Interviewer: The target is a LytR/AlgR family response regulator transcription factor from Maribacter.

Target sequence: MKIDLVIVDDSTLWLSIAEKLAKAHPQVESVATFTDAMDAWIYLQVNSANVLMTDIEMPWMNGLSFLSMFGQKIHVISTSTKIGFKPLTAERGSIEFLSKPFSKVAFNQALEKVHKLIAHPQLT

Starting minibinder: MSRREAAEIILKAMKKNGFSSDEREVFRKKLYALAKNTNTSEKEFKRQLFPIAVEIYDLLESR

Backbone model:
């Protein structure tokens, strides 16, 4: 099963970079990008996607609250310039954390980790 | 997607998560009032929509 990825970041520069890297990744089937968290959330209510990559440091909104709006239906990669957010995002179900700025290697490793979870779902 | 459609998607998500019609009606009033406000830009509409969605999910987690 391939990755259907949604990327959220209020920086159009970072979105363009992340979109380009994601589209080049062999396990990524589709990419949708959003500068607004509510646009992304609304998209996810009516479209099938299995991975969300979201900035948690968006102005005007609490990114940790945003993570709470997804339950366990989607695999989440959190991004931030502040490593101190890593444990907080993990508490809210984020399975991977990418420090900004991220390298191509780090980006690809995050997607590969998530792809392994999609390909080999854990039994509970 | 129209503002009305965005409001309806949120209400549908509430129903999917087990909110009663009475509970949803409280939020329907808020969401439709926001959607009908022509004095707000699309950016401001979404900024005001976010805390309503957070409130809904906070209620869900308190159960």
């Amino acid at each position: 099963m391939k990755i259907d990825l949604v990327i959220v970041d209020d920086s159009t520069l970072w979105l363009s970079i992340a979109e380009k890297l994601a589209k080049a990744h062999p396990q990524v089937e589709s990419v949708a990008t959003f500068t607004d968290a509510m646009d992304a959330w609304i998209y996810l209510q009516v479209n099938s996607a299995n991975v969300l990559m979201t900035d948690i440091e968006m102005p005007w909104m609490n990114g940790l609250s945003f993570l709470s709006m997804f339950g366990q239906k989607i695999h989440v990669i959190s991004t931030s310039t502040k490593i101190g957010f890593k444990p907080l995002t993990a508490e809210r179900g984020s399975i991977e954390f990418l420090s900004k700025p991220f390298s191509k290697v780090a980006f690809n490793q995050a997607l590969e980790k998530v792809h392994k979870l999609i390909a080999h779902p854990q039994l509970t | 997607m129209s503002r009305r459609e965005a409001a309806e998607i949120i209400l549908k998500a509430m129903k999917k998560n087990g909110f009663s019609s009475d509970e949803r009606e409280v939020f329907r009033k808020k969401l439709y009032a926001l959607a009908k406000n022509t004095n707000t830009s699309e950016k401001e509409f979404k900024r005001q929509l976010f805390p309503i969605a957070v409130e809904i999910y906070d209620l869900l987690e308190s159960r």

Designer: All structures and outcomes here come from comparing computer predictions, and none is measured.

Interviewer: The first trial takes binder Ala53 to Ile. In helix 3, the alanine rests against the target's Met38 and Met69. What happens?

Designer: It ranks about the same, so the starting design remains our baseline. Isoleucine also reaches target Trp41, but contacts shift elsewhere. Binder Lys46 gains target Met38 and binder Tyr57 hydrogen-bonds to the backbone of target Met69, while binder Ala13 and Val54 lose target Trp41 and Ser65, respectively. The gains and losses may cancel.

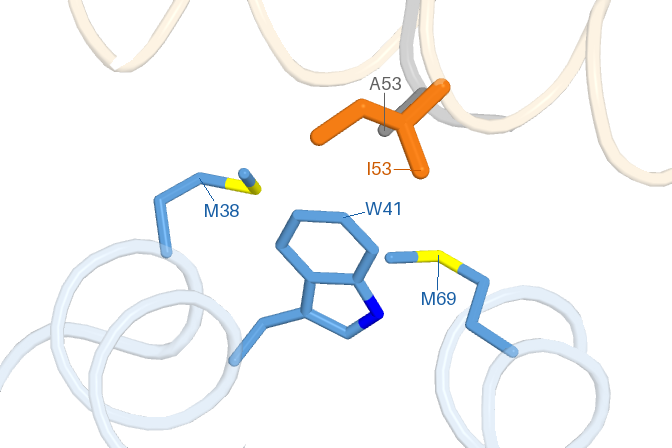
Binder Ala53 to Ile, with the old side chain gray, the new one orange, and target Met38, Trp41 and Met69 blue. Throughout, dashed lines are the polar contacts of just the one model drawn; only those that persist from model to model count as bonds in the text.

Interviewer: Binder Lys46, in helix 3, touches target Asp36 and forms a salt bridge with target Asp39. What about Lys46 to Glu?

Designer: Predicted binding is far weaker, and the binder cannot be placed reliably. The substitution puts a negative charge beside acidic target residues, probably turning attraction into repulsion.

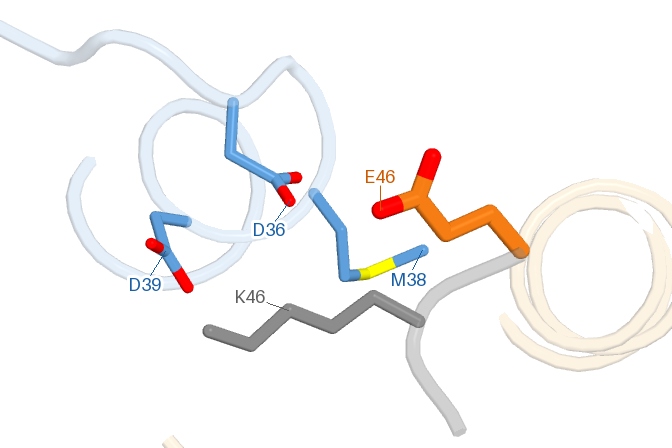
Binder Lys46 to Glu, beside target Asp36, Met38 and Asp39.

Interviewer: Its neighbor Arg47 lies against target Trp60. How does Arg47 to Val fare?

Designer: It ranks better and becomes the baseline. Valine keeps the Trp60 contact, and binder Phe50 now also meets target Asn62 and Ser65. A compact nonpolar side chain may cover the tryptophan while letting the helix settle more closely.

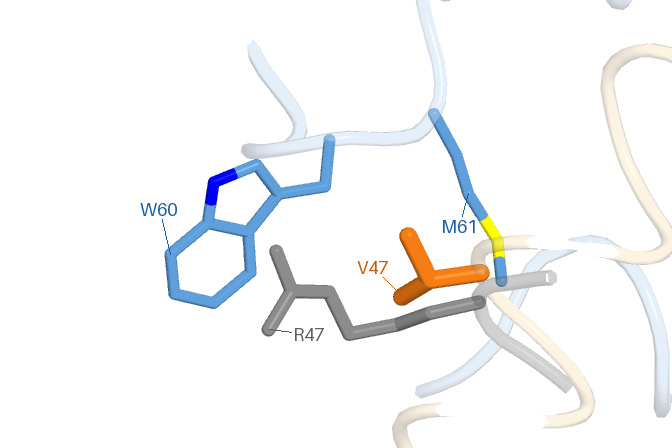
Binder Arg47 to Val, with target Trp60 and Met61.

Interviewer: In this baseline, binder Lys43 in helix 3 also leans on target Trp60. What does Lys43 to Glu do?

Designer: The design ranks far worse, with no dependable binding arrangement. Lysine can lay its long chain and positive tip against an aromatic ring, whereas the shorter, negative glutamate is probably a poor partner for it.

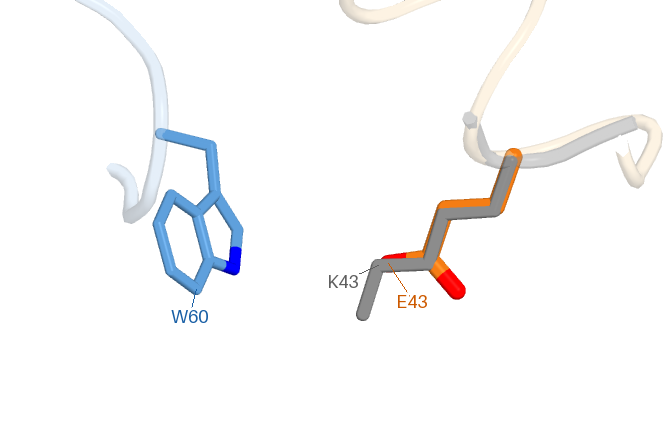
Binder Lys43 to Glu, next to target Trp60.

Interviewer: Over in helix 1, binder Ile10 contacts target Trp41. What comes of Ile10 to Phe?

Designer: Much weaker predicted binding, and the binder's position becomes uncertain. Both side chains are hydrophobic, so shape is the likely issue: the larger, rigid ring may not fit beside the tryptophan.

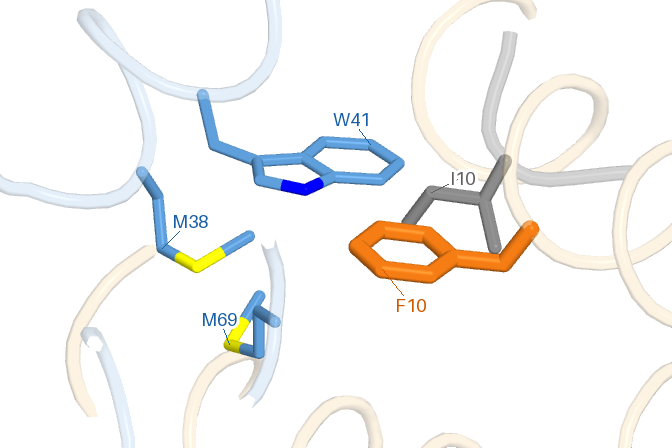
Binder Ile10 to Phe, with target Met38, Trp41 and Met69.

Interviewer: And binder Ile10 to Pro, at that same contact with target Trp41?

Designer: That ranks far worse too, and no convincing complex emerges. Proline lacks the backbone amide hydrogen that a helix uses for hydrogen bonding, so it probably distorts helix 1 where it meets the target.

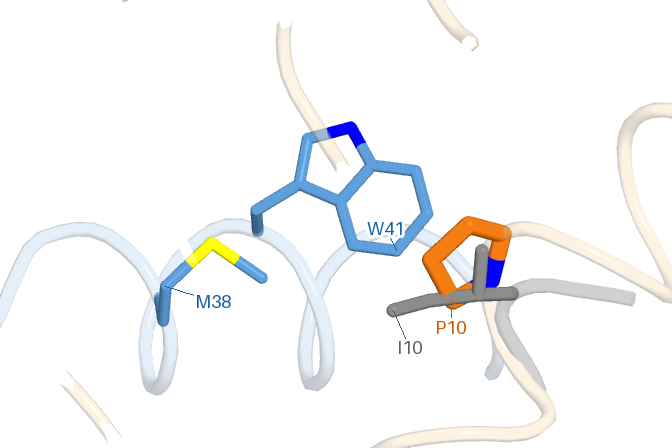
Binder Ile10 to Pro, laid onto the baseline's pose near target Met38 and Trp41.

Interviewer: Binder Ala6, a turn earlier in helix 1, only grazes target Ile42. How does Ala6 to Met compare?

Designer: Predicted binding is stronger, so Met6 joins Val47 in the baseline. The methionine just brushes target Asp39 and Ile42. Its flexible chain might fill some space at the edge of the interface, but such light contacts do not really explain the gain.

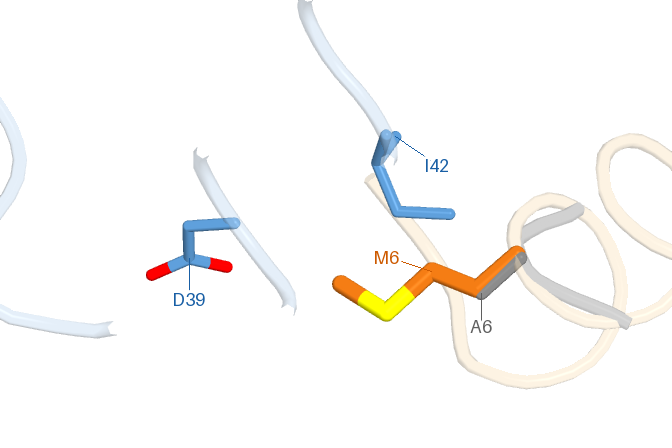
Binder Ala6 to Met, near target Asp39 and Ile42.

Interviewer: Binder Lys16, in helix 1, has no consistent contact with the target. What happens with Lys16 to Arg?

Designer: The ranking is essentially unchanged, and lysine stays. Arginine makes a hydrogen bond to target Gln45, but a bond at the rim competes with water, which may be why it adds so little.

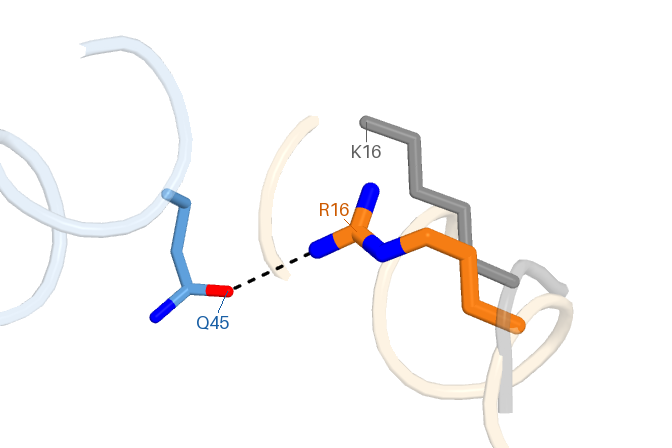
Binder Lys16 to Arg, with target Gln45.

Interviewer: Binder Tyr57, in helix 3, sits against target Trp41 and Met69. What is the effect of Tyr57 to His?

Designer: It ranks far worse. Histidine touches target Ser68 and Met69 and hydrogen-bonds to the Ser68 backbone, but it no longer reaches Trp41. Binder Ala13 also loses target Trp41, and binder Ala53 loses target Met69. The smaller, more polar ring seems to loosen hydrophobic packing that the new bond cannot replace.

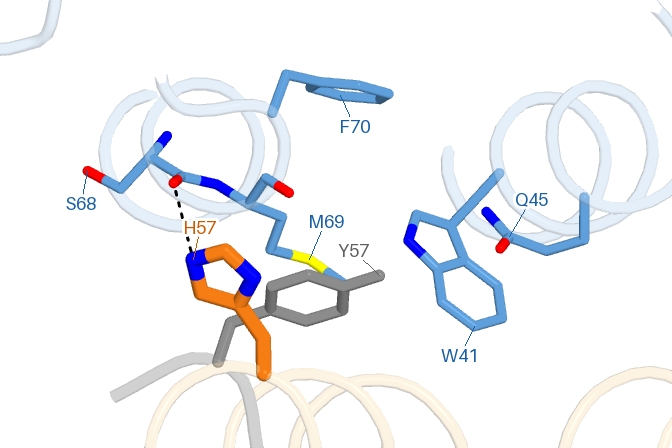
Binder Tyr57 to His, among target Trp41, Gln45, Ser68, Met69 and Phe70.

Interviewer: Back at binder Lys46, which touches target Asp36 and pairs with target Asp39, what does Lys46 to Ala give?

Designer: Far weaker predicted binding, without a trustworthy placement. Alanine brings no negative charge, so repulsion is unlikely to be the whole explanation for the glutamate result. Together, the two substitutions suggest that the lysine itself matters, through its salt bridge and its reach.

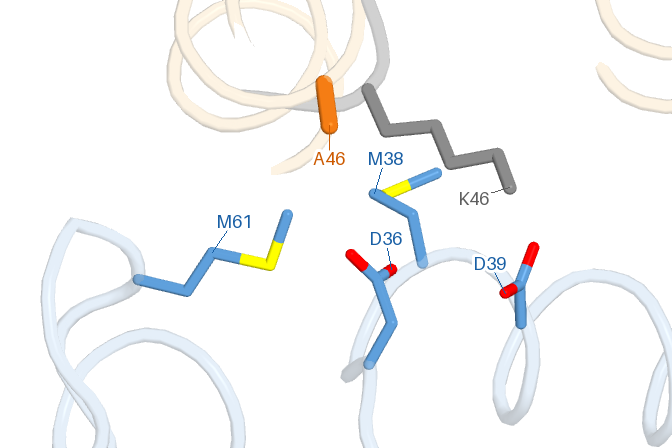
Binder Lys46 to Ala, overlaid on the baseline's pose with target Asp36, Met38, Asp39 and Met61.

Interviewer: Binder Asp58, in helix 3, makes only glancing contact with target Ser68. How about Asp58 to Ser?

Designer: It ranks level with the baseline and is not carried forward. Serine has no lasting contact with the target, so this position probably contributes little with either residue.

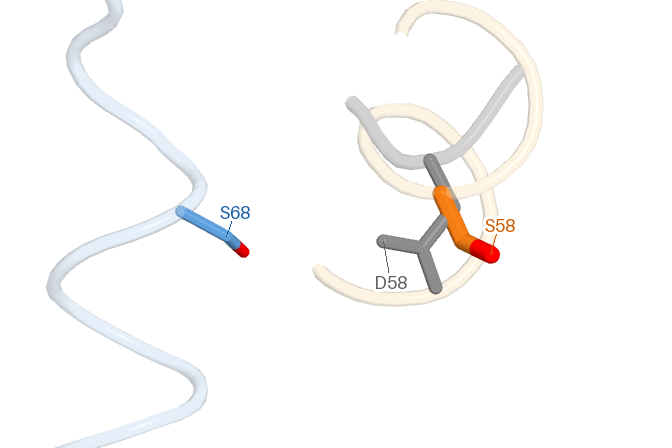
Binder Asp58 to Ser, near target Ser68.

Interviewer: Binder Phe50, in helix 3, nestles among target Met38, Met61, Asn62, Ser65 and Phe66. Where does Phe50 to Trp rank?

Designer: Far worse. Tryptophan keeps target Met38 and Phe66 and picks up Ala37, but gives up Met61, Asn62 and Ser65. Binder Val47 comes off target Trp60, and binder Ala53 off target Met38 and Met69. The bigger ring probably sits differently in the pocket and props the helix away.

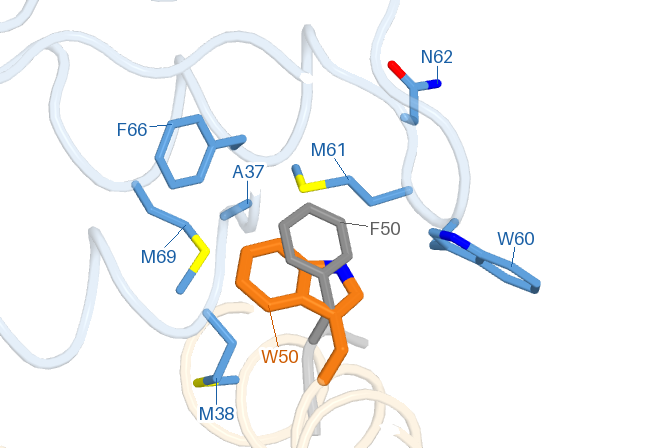
Binder Phe50 to Trp, with target residues including Ala37, Met38, Met61 and Phe66.

Interviewer: A turn along, binder Val54 touches target Ser65. What follows from Val54 to Thr?

Designer: Predicted binding is weaker. Threonine still touches Ser65, so the contacts alone do not account for it. The shapes are similar, but a hydroxyl replaces a methyl group, and partly burying that polar group may carry a cost.

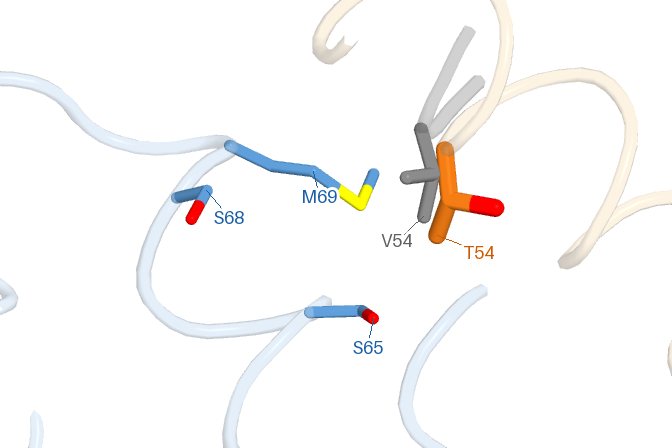
Binder Val54 to Thr, beside target Ser65, Ser68 and Met69.

Interviewer: What about binder Ala53 to Glu, where the alanine meets target Met38 and Met69?

Designer: The design ranks far worse and has no well-defined position on the target. Glutamate would have to shed water to sit between the methionines, which offer no countercharge, and that is the likely penalty.

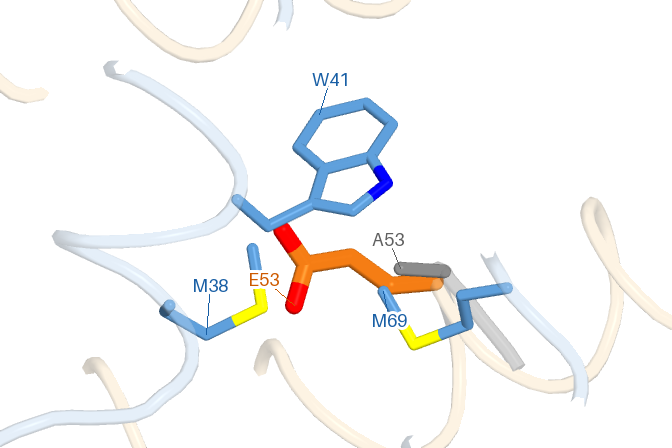
Binder Ala53 to Glu, placed on the baseline's pose by target Met38, Trp41 and Met69.

Interviewer: Binder Ile9, in helix 1, fits against target Ile42, Gln45 and Val46. How does Ile9 to Tyr do?

Designer: Binding is predicted to be much weaker, and the modelled complex is unreliable. Isoleucine seems to suit this stretch of target helix, while a long aromatic side chain with a polar tip may crowd it.

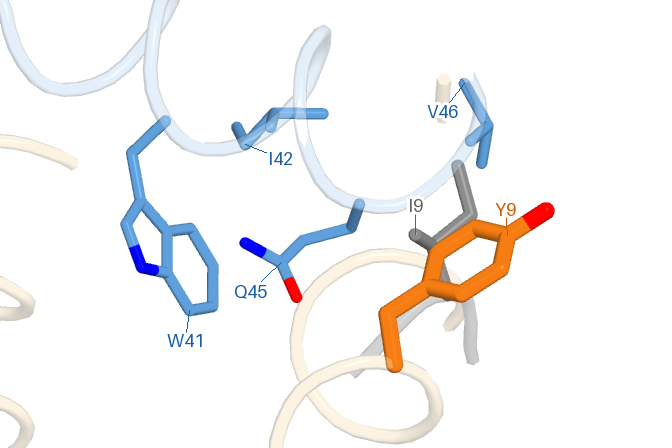
Binder Ile9 to Tyr, with target Trp41, Ile42, Gln45 and Val46.

Interviewer: Binder Ala53 still rests on target Met38 and Met69. What happens with Ala53 to Val?

Designer: It ranks better, and Val53 enters the baseline. Valine keeps both methionines and adds target Trp41. Isoleucine reaches the same residues but disturbs other contacts, so the smaller valine may fill the space without crowding. That comparison is tentative, because the isoleucine trial uses a baseline without Met6 and Val47.

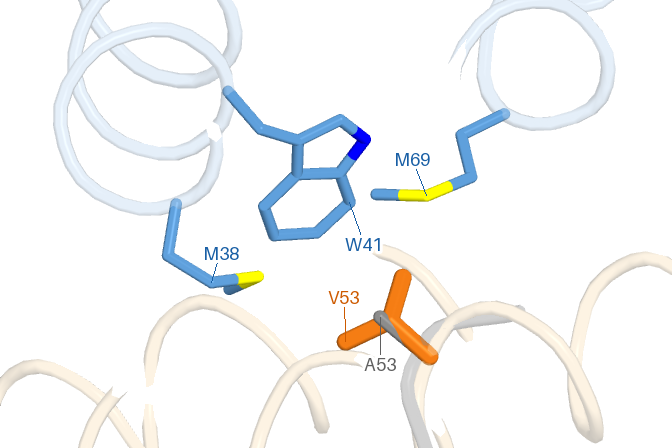
Binder Ala53 to Val, among target Met38, Trp41 and Met69.

Interviewer: And binder Ile10 to Val, where the isoleucine lies against target Trp41?

Designer: Predicted binding is about the same, so isoleucine stays. Valine preserves the Trp41 contact. Set beside phenylalanine and proline, this suggests that the position tolerates a slightly smaller branched side chain, but not a bulky ring or a disrupted helix.

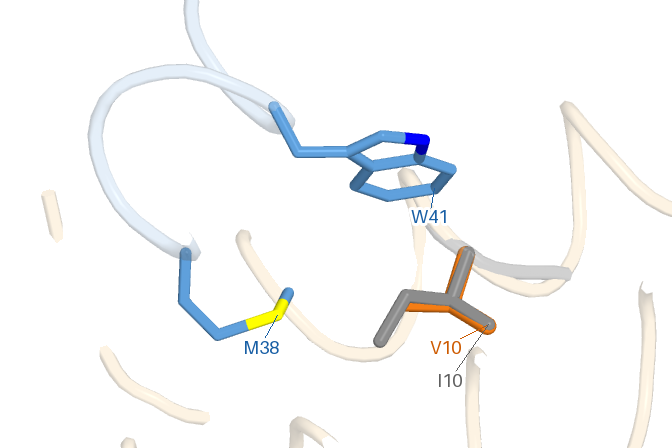
Binder Ile10 to Val, beside target Met38 and Trp41.

Interviewer: Which design ranks best overall?

Designer: The one carrying Ala6 to Met, Arg47 to Val and Ala53 to Val. It ranks far better than the start, and its interface is predicted with confidence. In it, binder Met6 rests against target Ile42.

Final sequence: MSRREMAEIILKAMKKNGFSSDEREVFRKKLYALAKNTNTSEKEFKVQLFPIVVEIYDLLESR

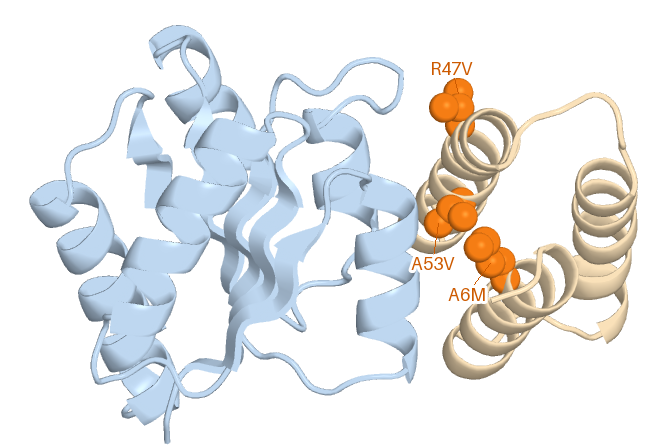
The whole final complex, with the target pale blue, the binder pale orange and the side chains that differ from the start as orange spheres.

Interviewer: So what does this target want from a binder?

Designer: The predictions favor closely fitted hydrophobic side chains over the target's Met38, Trp41 and Met69. On binder helix 3, that means phenylalanine at 50 in the pocket around target Met38, Met61 and Phe66, valine at 53, and tyrosine at 57 spanning target Trp41 and Met69. Small nonpolar valines suit binder 47, against target Trp60, and 54, against target Ser65.

On binder helix 1, they favor methionine at 6 and isoleucine at 9 near target Ile42, with isoleucine or valine at 10 against target Trp41. They also favor keeping binder Lys46 for its salt bridge to target Asp39, and lysine over glutamate at binder 43.

The predictions argue against acidic residues at binder 43, 46 and 53, bulkier rings at 9, 10 and 50, proline at 10, and more polar replacements at 54 and 57. New hydrogen bonds bring no evident advantage in these trials, while each gain comes from a nonpolar substitution that preserves the existing packing.